# Fitting a helical minibinder to a winged helix-turn-helix protein

The surface covered by the binder was almost entirely helical. One stretch presented a row of valines among arginines, glutamines and a lysine, and another presented neighbouring tryptophans and a tyrosine, flanked by charged side chains. The target was a winged helix-turn-helix DNA-binding protein from Syntrophobacteraceae, and the binder was an 80-residue miniprotein that met it with two helices.

Target sequence: MDFLTERKPTKAQHKETLKRLRTLRQDTVQRVAAQVKAQKKCIASIKSALRDGPKTVPEIAEATGLSPQETLWWIASLKKYGMIFERDKSGAYFTYGLAEDQVPKSAPPTES

Starting binder sequence: QEEEEEDDEEEEEELAEELKELIEMFQHALVELEAAIREIAEREGGSEEAEMKIKEFMEMYKLRKIQLFELQLQLQELLQ

Modelled complex:
């Protein structure tokens, strides 16, 4: 039997193994949280770019530093999800504005 | 008693809800992207500009489907 095939840990070694597995789960949770935070930060950047009024896709891309392709993806996501709406055309380009600026059909809760 | 597990579970539950919302956003955007690809192919198929746009959107579609699958796996891992 080589060291690589040890199958009979002591009770103390078993407890230590369980601690390592909990650490691995914590790493998973942290990794998922970081990814969710990064995506929400990207969304927040687009929302921040729209705070002073509706903008075209090229204007949003420039304000956020996202590529035009990435910007189009998030605009499609946010529009379909209901967070932004198409507004008036600015020449040949659609502008997009925040749903919050439109005052939603139902008022947001005044208390959390 | 040990209260730390309840705090971790609440944080993980909030994270799971945020992840579900993100998954829904991806699902909606993929539907929109597929419709856009189909419309370009039907209306402008054959032009060099349309072919380049279709290729660009198809690459984005494939990338975002992979990302959606990864988000769904992360949600499953989180809920275990």
């Amino acid at each position: 039997m080589d060291f690589l095939t040890e199958r009979k840990p002591t009770k103390a070694q078993h407890k230590e193994t369980l601690k390592r597995l909990r650490t691995l789960r914590q790493d998973t949770v942290q990794r998922v949280a970081a990814q969710v935070k990064a995506q929400k930060k990207c969304i927040a950047s687009i929302k921040s770019a729209l705070r002073d009024g509706p903008k075209t896709v090229p204007e949003i891309a420039e304000a956020t530093g996202l590529s035009p392709q990435e910007t189009l993806w998030w605009i499609a996501s946010l529009k379909k999800y209901g967070m932004i709406f198409e507004r008036d055309k600015s020449g040949a380009y659609f502008t997009y504005g925040l749903a919050e600026d439109q005052v939603p059909k139902s008022a947001p809760p005044t208390e959390s | 008693q040990e209260e730390e597990e309840e705090d971790d579970e609440e944080e993980e539950e909030e994270l799971a809800e945020e992840l579900k919302e993100l998954i829904e956003m991806f699902q909606h955007a993929l539907v929109e992207l597929e419709a856009a690809i189909r419309e370009i192919a039907e209306r402008e198929g054959g032009s060099e500009e349309a072919e380049m746009k279709i290729k660009e959107f198809m690459e984005m579609y494939k990338l975002r489907k992979i990302q959606l699958f990864e988000l769904q796996l992360q949600l499953q891992e989180l809920l275990q």

All structures and outcomes here were computed predictions, and none was measured at the bench. In each round, replacements were made in the best binder so far, called the parent sequence, and were carried forward only if the variant ranked higher. Residues belong to the binder unless marked as the target's.

## Round 1: Ala29Val + Glu32Pro

In the first helix, Ala29 lay against target Trp73 and Ser77, while Glu32 touched target Ala76 and formed a salt bridge with target Lys79. Predicted binding was greatly reduced, and no reliable complex emerged. Proline may have distorted the helix, or valine may have crowded the tryptophan.

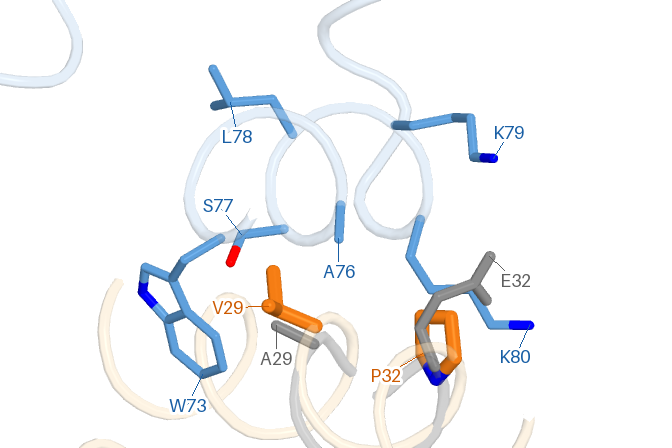
Ala29Val + Glu32Pro laid onto the parent's pose near target Trp73, Ser77 and Lys79, with old side chains gray, new ones orange and target residues blue. These views use one predicted model apiece and draw its polar contacts as dashes; the discussion ignores those that don't recur across predictions.

## Round 2: Arg64Glu + Glu77Gln

Both positions lay in the second helix. Arg64 paired with target Glu70 and rested on target Trp73, while Glu77 touched target Thr28 and made a backbone hydrogen bond with target Arg25. The variant ranked far lower, with no dependable placement. Glutamate at 64 would have faced a like charge, a plausible cause, although the replacements were not tested separately.

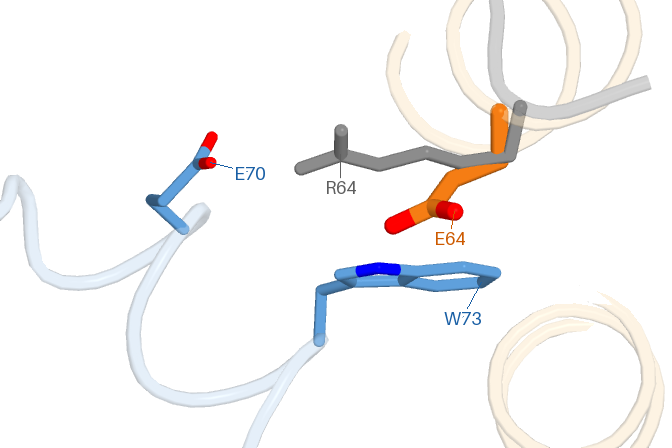
Arg64Glu laid onto the parent's pose beside target Glu70 and Trp73.

## Round 3: Leu22Asn

Leu22, in the first helix, packed against target Gln39 and Trp74. Predicted binding was reduced, and the binder's position became uncertain. As the only replacement, the shorter, polar asparagine suggested that this site depended on nonpolar contact.

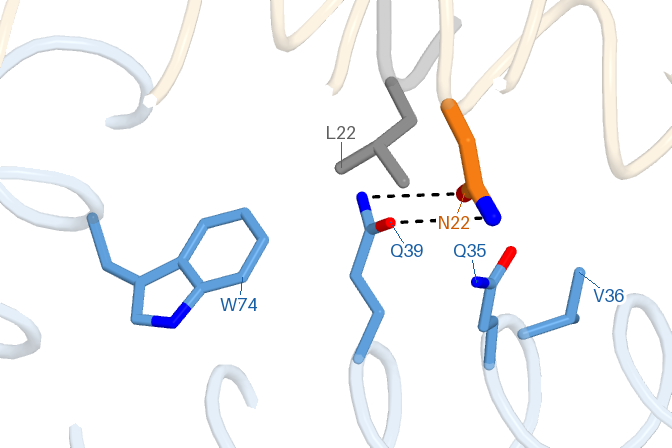
Leu22Asn near target Val36, Gln39 and Trp74.

## Round 4: Met25Ile

One helical turn further along, Met25 reached target Ile43 and Tyr81. The variant ranked higher and became the parent sequence.

Ile25 kept target Tyr81 and exchanged target Ile43 for Ser77. Elsewhere, Glu77 gained a salt bridge with target Arg31, while His28, Glu32 and Gln74 lost contacts with target Tyr81, Ala76 and Gln35, respectively. The compact, less flexible isoleucine may have seated better beside the tyrosine ring, though the contacts alone showed no clear net gain.

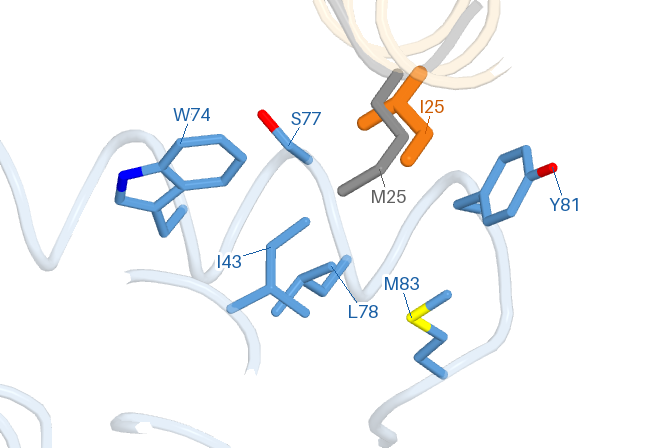
Met25Ile among target Ile43, Ser77 and Tyr81.

## Round 5: Glu4Arg

Glu4, near the start of the first helix, had no persistent contact with the target. Predicted binding was essentially unchanged. Arginine found no steady partner either, so the charge reversal probably lay too far from the interface to matter.

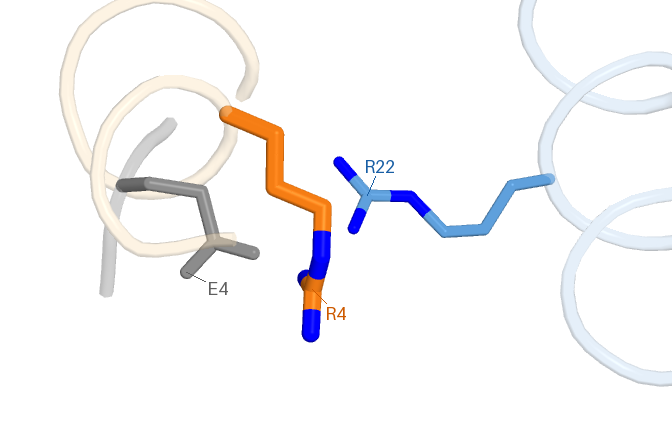
Glu4Arg near target Arg22, with the parent laid onto the variant's pose.

## Round 6: Leu15Met + Ala29Tyr + Leu78Asp

Leu15 covered target Val32, Ala33 and Val36, and Ala29 faced target Trp73 and Ser77. Near the binder's end, Leu78 made a backbone hydrogen bond with target Arg25. This combination ranked far lower and could not be placed with confidence. A tyrosine ring where only a methyl group had been was a likely obstruction, but either other replacement could have contributed.

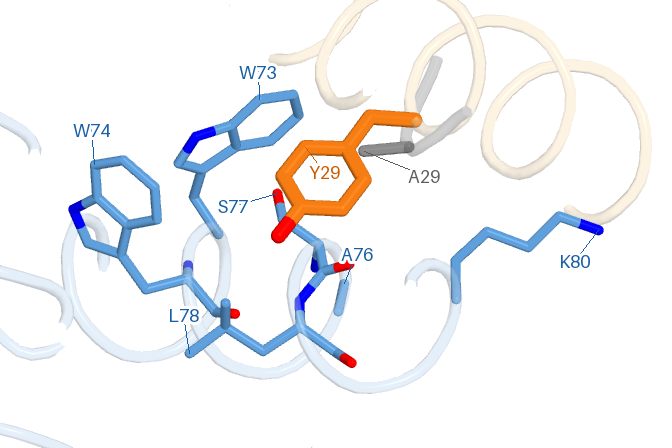
Ala29Tyr laid onto the parent's pose near target Trp73 and Ser77.

## Round 7: Leu15Met + Glu32Tyr

Leu15 sat on the nonpolar patch of target Val32, Ala33 and Val36, while Glu32 paired with target Lys79 and leaned on target Lys80. Predicted binding was sharply reduced, leaving no credible arrangement of the chains. Flexible methionine may have fitted the patch less well, or tyrosine may have been too bulky beside the lysines.

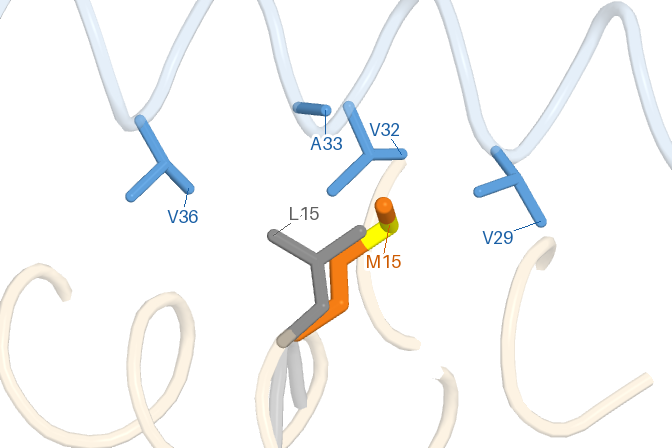
Leu15Met laid onto the parent's pose over target Val32, Ala33 and Val36.

## Round 8: Phe26Leu + Arg64Gln + Glu77Asp

Phe26 contacted target Trp73 and Trp74, and Arg64 also touched target Trp73. Glu77 lay against target Thr28 and paired with target Arg31. The variant ranked far below the parent sequence, and its binding mode was unresolved. An aromatic ring, a positive charge and some acidic reach were removed together, so no single loss could be blamed.

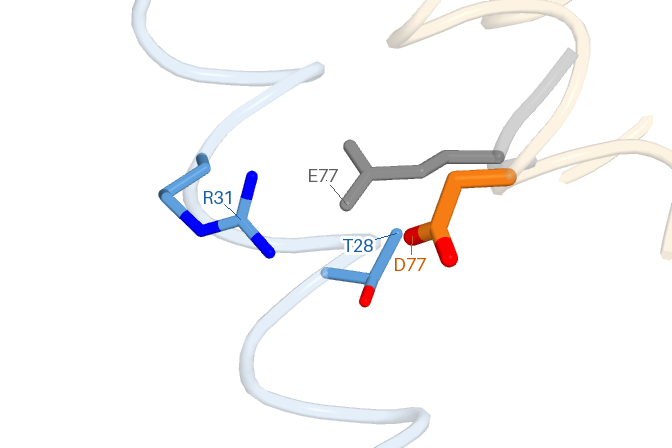
Glu77Asp laid onto the parent's pose beside target Thr28 and Arg31.

## Round 9: Leu22Ile + Glu32Ala

Leu22 now lay against target Val36 and Gln39, and Glu32 engaged target Lys79 and Lys80. Predicted binding was improved, and both replacements entered the parent sequence.

Ile22 kept the same partners. Ala32 gave up the salt bridge but still touched target Lys80, and His28 regained target Tyr81. The salt bridge was thus dispensable in this combination. Alanine's preference for helices or isoleucine's shape may have helped, but their effects were not separated.

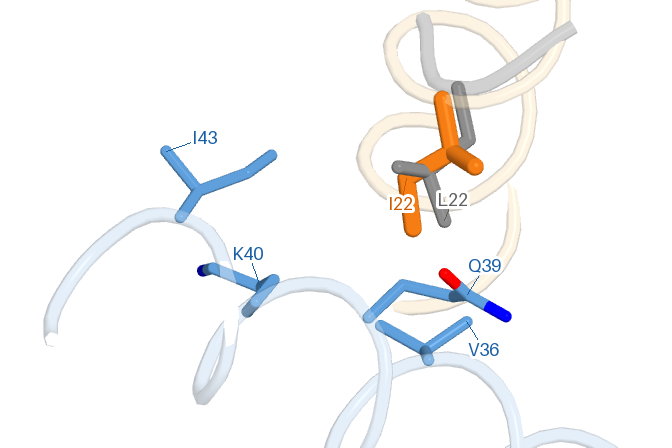
Leu22Ile beside target Val36 and Gln39.

## Round 10: Leu15His + Glu21Gln + Ile25Phe

Leu15 spanned target Val29, Val32, Ala33 and Val36. Glu21 and Ile25 both met target Tyr81, and Ile25 also touched target Ser77. The design ranked much lower and yielded no trustworthy complex. Polar histidine probably suited the valine patch poorly, and phenylalanine may have overfilled the space at 25.

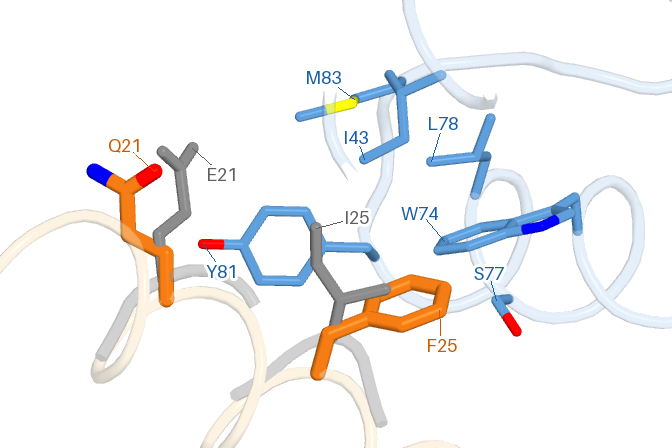
Ile25Phe + Glu21Gln laid onto the parent's pose around target Ser77 and Tyr81.

## Round 11: Glu18Lys + Arg64Phe

Glu18 touched target Val36 and paired with target Lys40, while Arg64 paired with target Glu70 and lay on target Trp73. Predicted binding was greatly reduced, and no firm pose was found. Neither salt bridge could have survived, and lysine at 18 would have faced another lysine, so lost charge complementarity was a reasonable explanation.

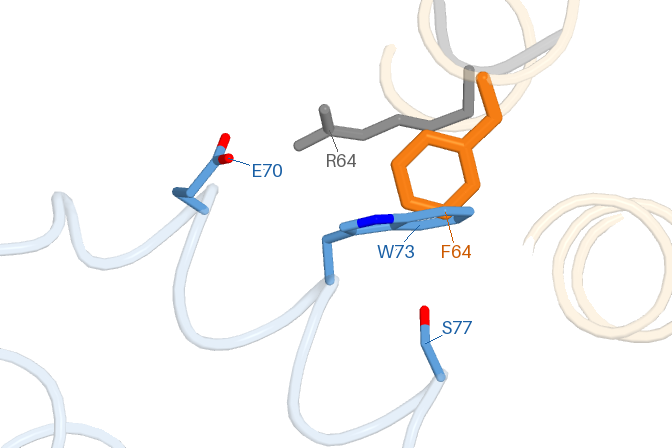
Arg64Phe laid onto the parent's pose near target Glu70 and Trp73.

## Round 12: Arg64Glu + Glu77Leu

Arg64 contacted target Glu70 and Trp73. Glu77 touched and hydrogen-bonded to target Thr28, paired with target Arg31 and made a backbone hydrogen bond with target Arg25. Again the variant ranked far lower, without a reliable placement. Repulsion from target Glu70 may have recurred, and leucine could not have supplied the polar side-chain contacts at 77.

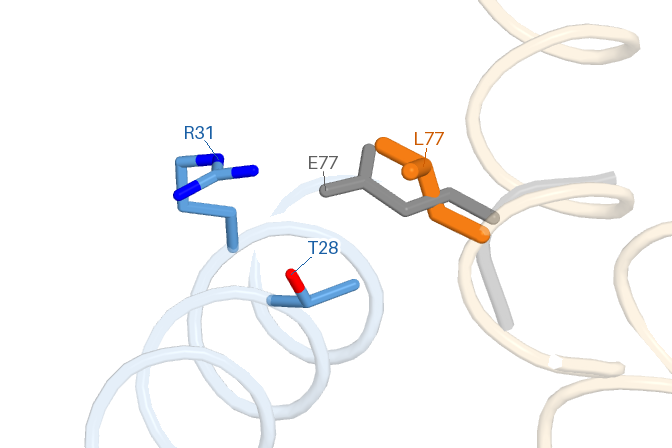
Glu77Leu laid onto the parent's pose beside target Thr28 and Arg31.

## Round 13: Glu18Asp

Glu18 rested on target Val36 and formed a salt bridge with target Lys40. Predicted binding was about the same, so glutamate was retained. Asp18 kept both interactions and also packed against the lysine, although Glu5 and Asp8 lost salt bridges with target Arg22. Either length of acid apparently served here.

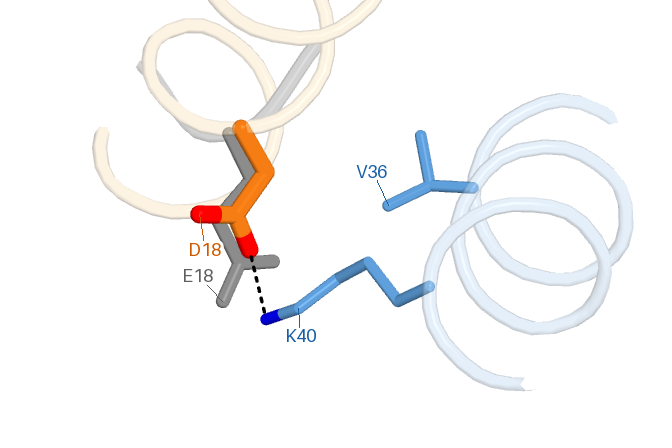
Glu18Asp beside target Val36 and Lys40.

## Round 14: Glu5Asp + Glu18Ile + Leu19Thr

Glu5 paired with target Arg22 and Glu18 with target Lys40, while Glu18 and Leu19 both touched target Val36. The result ranked far lower, and the complex was poorly defined. Possible causes included the missing acid at 18, reduced nonpolar cover at 19, and the strain of adjacent β-branched residues in a helix.

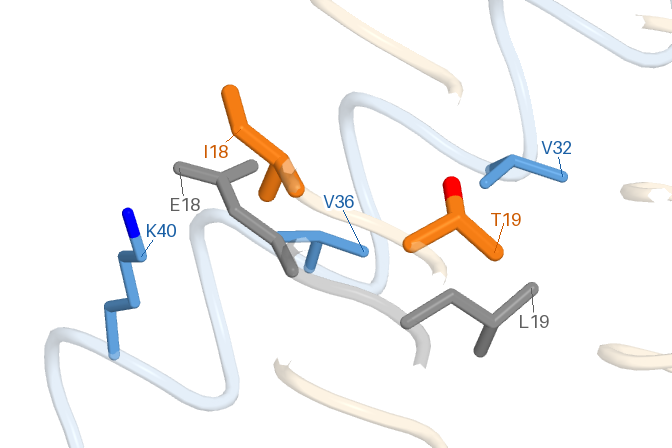
Glu18Ile + Leu19Thr near target Val32, Val36 and Lys40.

## Round 15: His28Ser + Ala29Gly + Arg64Lys

His28 lay against target Lys80 and Tyr81, Ala29 against target Trp73 and Ser77, and Arg64 against target Trp73 while pairing with target Glu70. Predicted binding was greatly improved, and all three replacements passed into the parent sequence.

Ser28 and Lys64 preserved their predecessors' contacts, whereas Gly29 only grazed its neighbours. Ile25 gained target Trp74 and Leu78, Ala32 reached target Ala76, and Glu5 lost its salt bridge with target Arg22. Smaller residues at 28 and 29 may have let the helix settle closer, consistent with the results for valine and tyrosine at 29. No replacement could be credited individually.

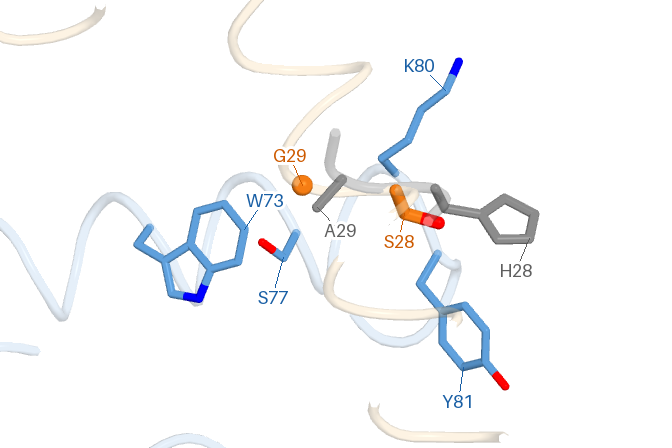
His28Ser + Ala29Gly facing target Trp73, Ser77, Lys80 and Tyr81.

## Round 16: Leu78Gln

Leu78 contacted the target through a backbone hydrogen bond with target Arg25. With glutamine, the design ranked lower.

Gln78 made no steady contact, Glu12 lost target Arg25 and Val29, and Glu18 lost target Val36. In exchange, Glu18 packed against target Lys40 and Glu70 paired with target Arg31. Glutamine can make the same backbone bond, so the effect was probably indirect, perhaps a shift at this end of the interface.

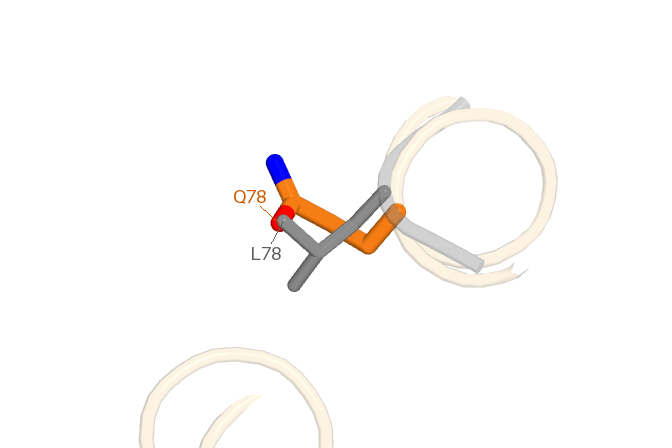
Leu78Gln, with the parent laid onto the variant's pose and no target residue close enough to be drawn.

## Round 17: Glu24Ala + Phe57Leu + Gln74Leu

Glu24 touched target Tyr81. In the second helix, Phe57 met target Leu72, and Gln74 met target Val32 and Gln35. Predicted binding was effectively unchanged, and the parent sequence stayed.

Ala24 still reached the tyrosine, Leu57 barely brushed its partner, and Leu74 added target Arg31. Met60 also gained target Leu72, and Leu78 gained target Val32. These positions were either tolerant, or their gains and losses cancelled.

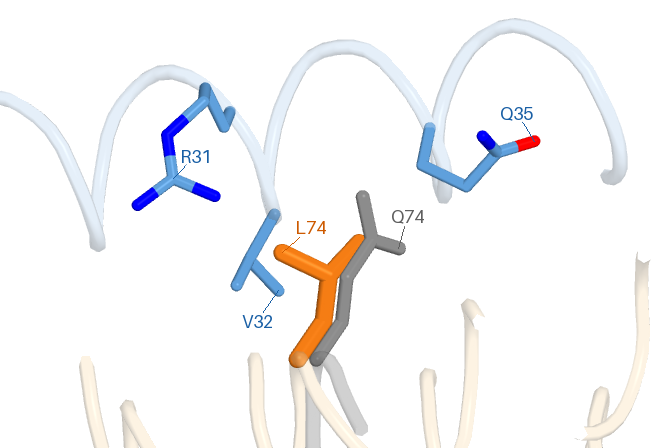
Gln74Leu beside target Arg31, Val32 and Gln35.

## Round 18: Glu21Tyr + Glu24Lys + Leu30Pro

Glu21 and Glu24 flanked target Tyr81, and Leu30 packed against target Trp73. The variant ranked far lower and had no well-defined pose. Proline was the chief suspect, because it lacks the amide hydrogen needed within a helix, but the other replacements could not be cleared.

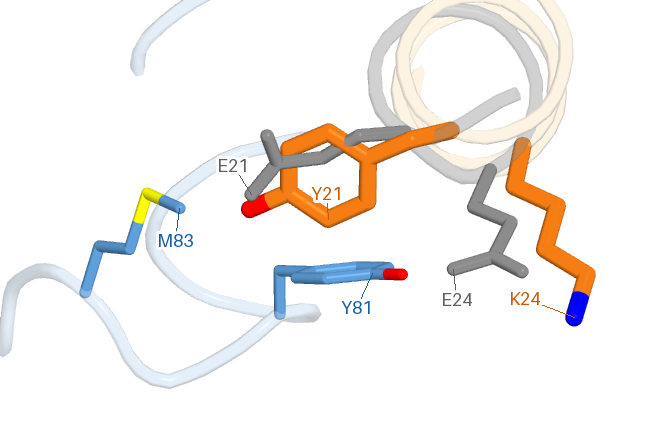
Glu21Tyr + Glu24Lys near target Tyr81 and Met83.

## Round 19: Leu15Ile + Ile22Glu + Leu78Trp

Leu15 covered target Val32, Ala33 and Val36, Ile22 touched target Val36 and Gln39, and Leu78 made its backbone hydrogen bond with target Arg25. Predicted binding was greatly reduced.

Ile15 only skimmed target Val32 and Ala33, Glu22 kept only target Gln39, and Trp78 lay on target Val29 and Val32. Glu12, Phe26 and Gln74 lost target Val29, Gln39 and Gln35, respectively. The tryptophan's new contacts apparently did not offset the weakened packing, and the result with an acid at 22 echoed that with asparagine.

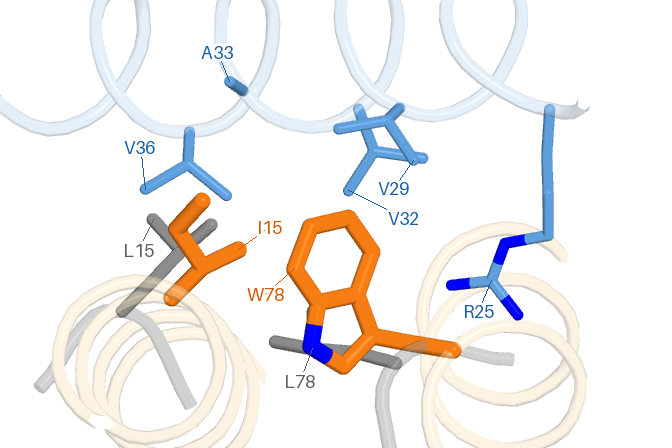
Leu78Trp + Leu15Ile around target Val29, Val32, Ala33 and Val36.

## The final design and what the target favored

The best design came from round 15 and carried Leu22Ile + Met25Ile + His28Ser + Ala29Gly + Glu32Ala + Arg64Lys. It ranked far higher than the starting binder, and its interface was predicted with confidence.

Final binder sequence: QEEEEEDDEEEEEELAEELKEIIEIFQSGLVALEAAIREIAEREGGSEEAEMKIKEFMEMYKLKKIQLFELQLQLQELLQ

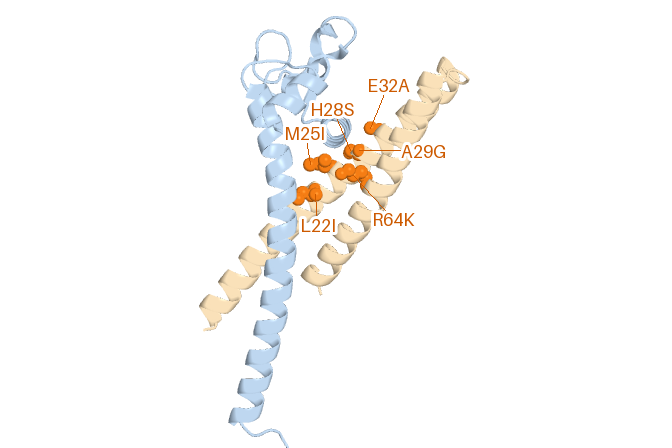
The whole final complex, with the target pale blue, the binder pale orange and side chains that differ from the start as orange spheres.

The predictions favored a nonpolar stripe along the first helix. Leu15, Leu19 and Ile22 covered the patch around target Val36, Ile25 fitted among target Trp74, Leu78 and Tyr81, and Phe26, Leu30 and Leu33 surrounded target Trp73, joined by Met60 from the second helix. Small residues at 28, 29 and 32 appeared to suit the close approach to the target's aromatic helix.

Around this core, the favored designs had complementary charges: Glu12 for target Arg25, an acid at 18 for target Lys40, lysine or arginine at 64 for target Glu70, and Glu77 for target Arg31. Leucine was preferred at 78, while position 4 accepted either charge.

Single replacements gave the firmest evidence, favoring isoleucine over methionine at 25 and disfavoring asparagine at 22 and glutamine at 78. Combined replacements suggested, less certainly, that a binder should avoid proline within the first helix, bulk at 29, departures from leucine at 15, and loss or reversal of the charges at 18, 64 and 77.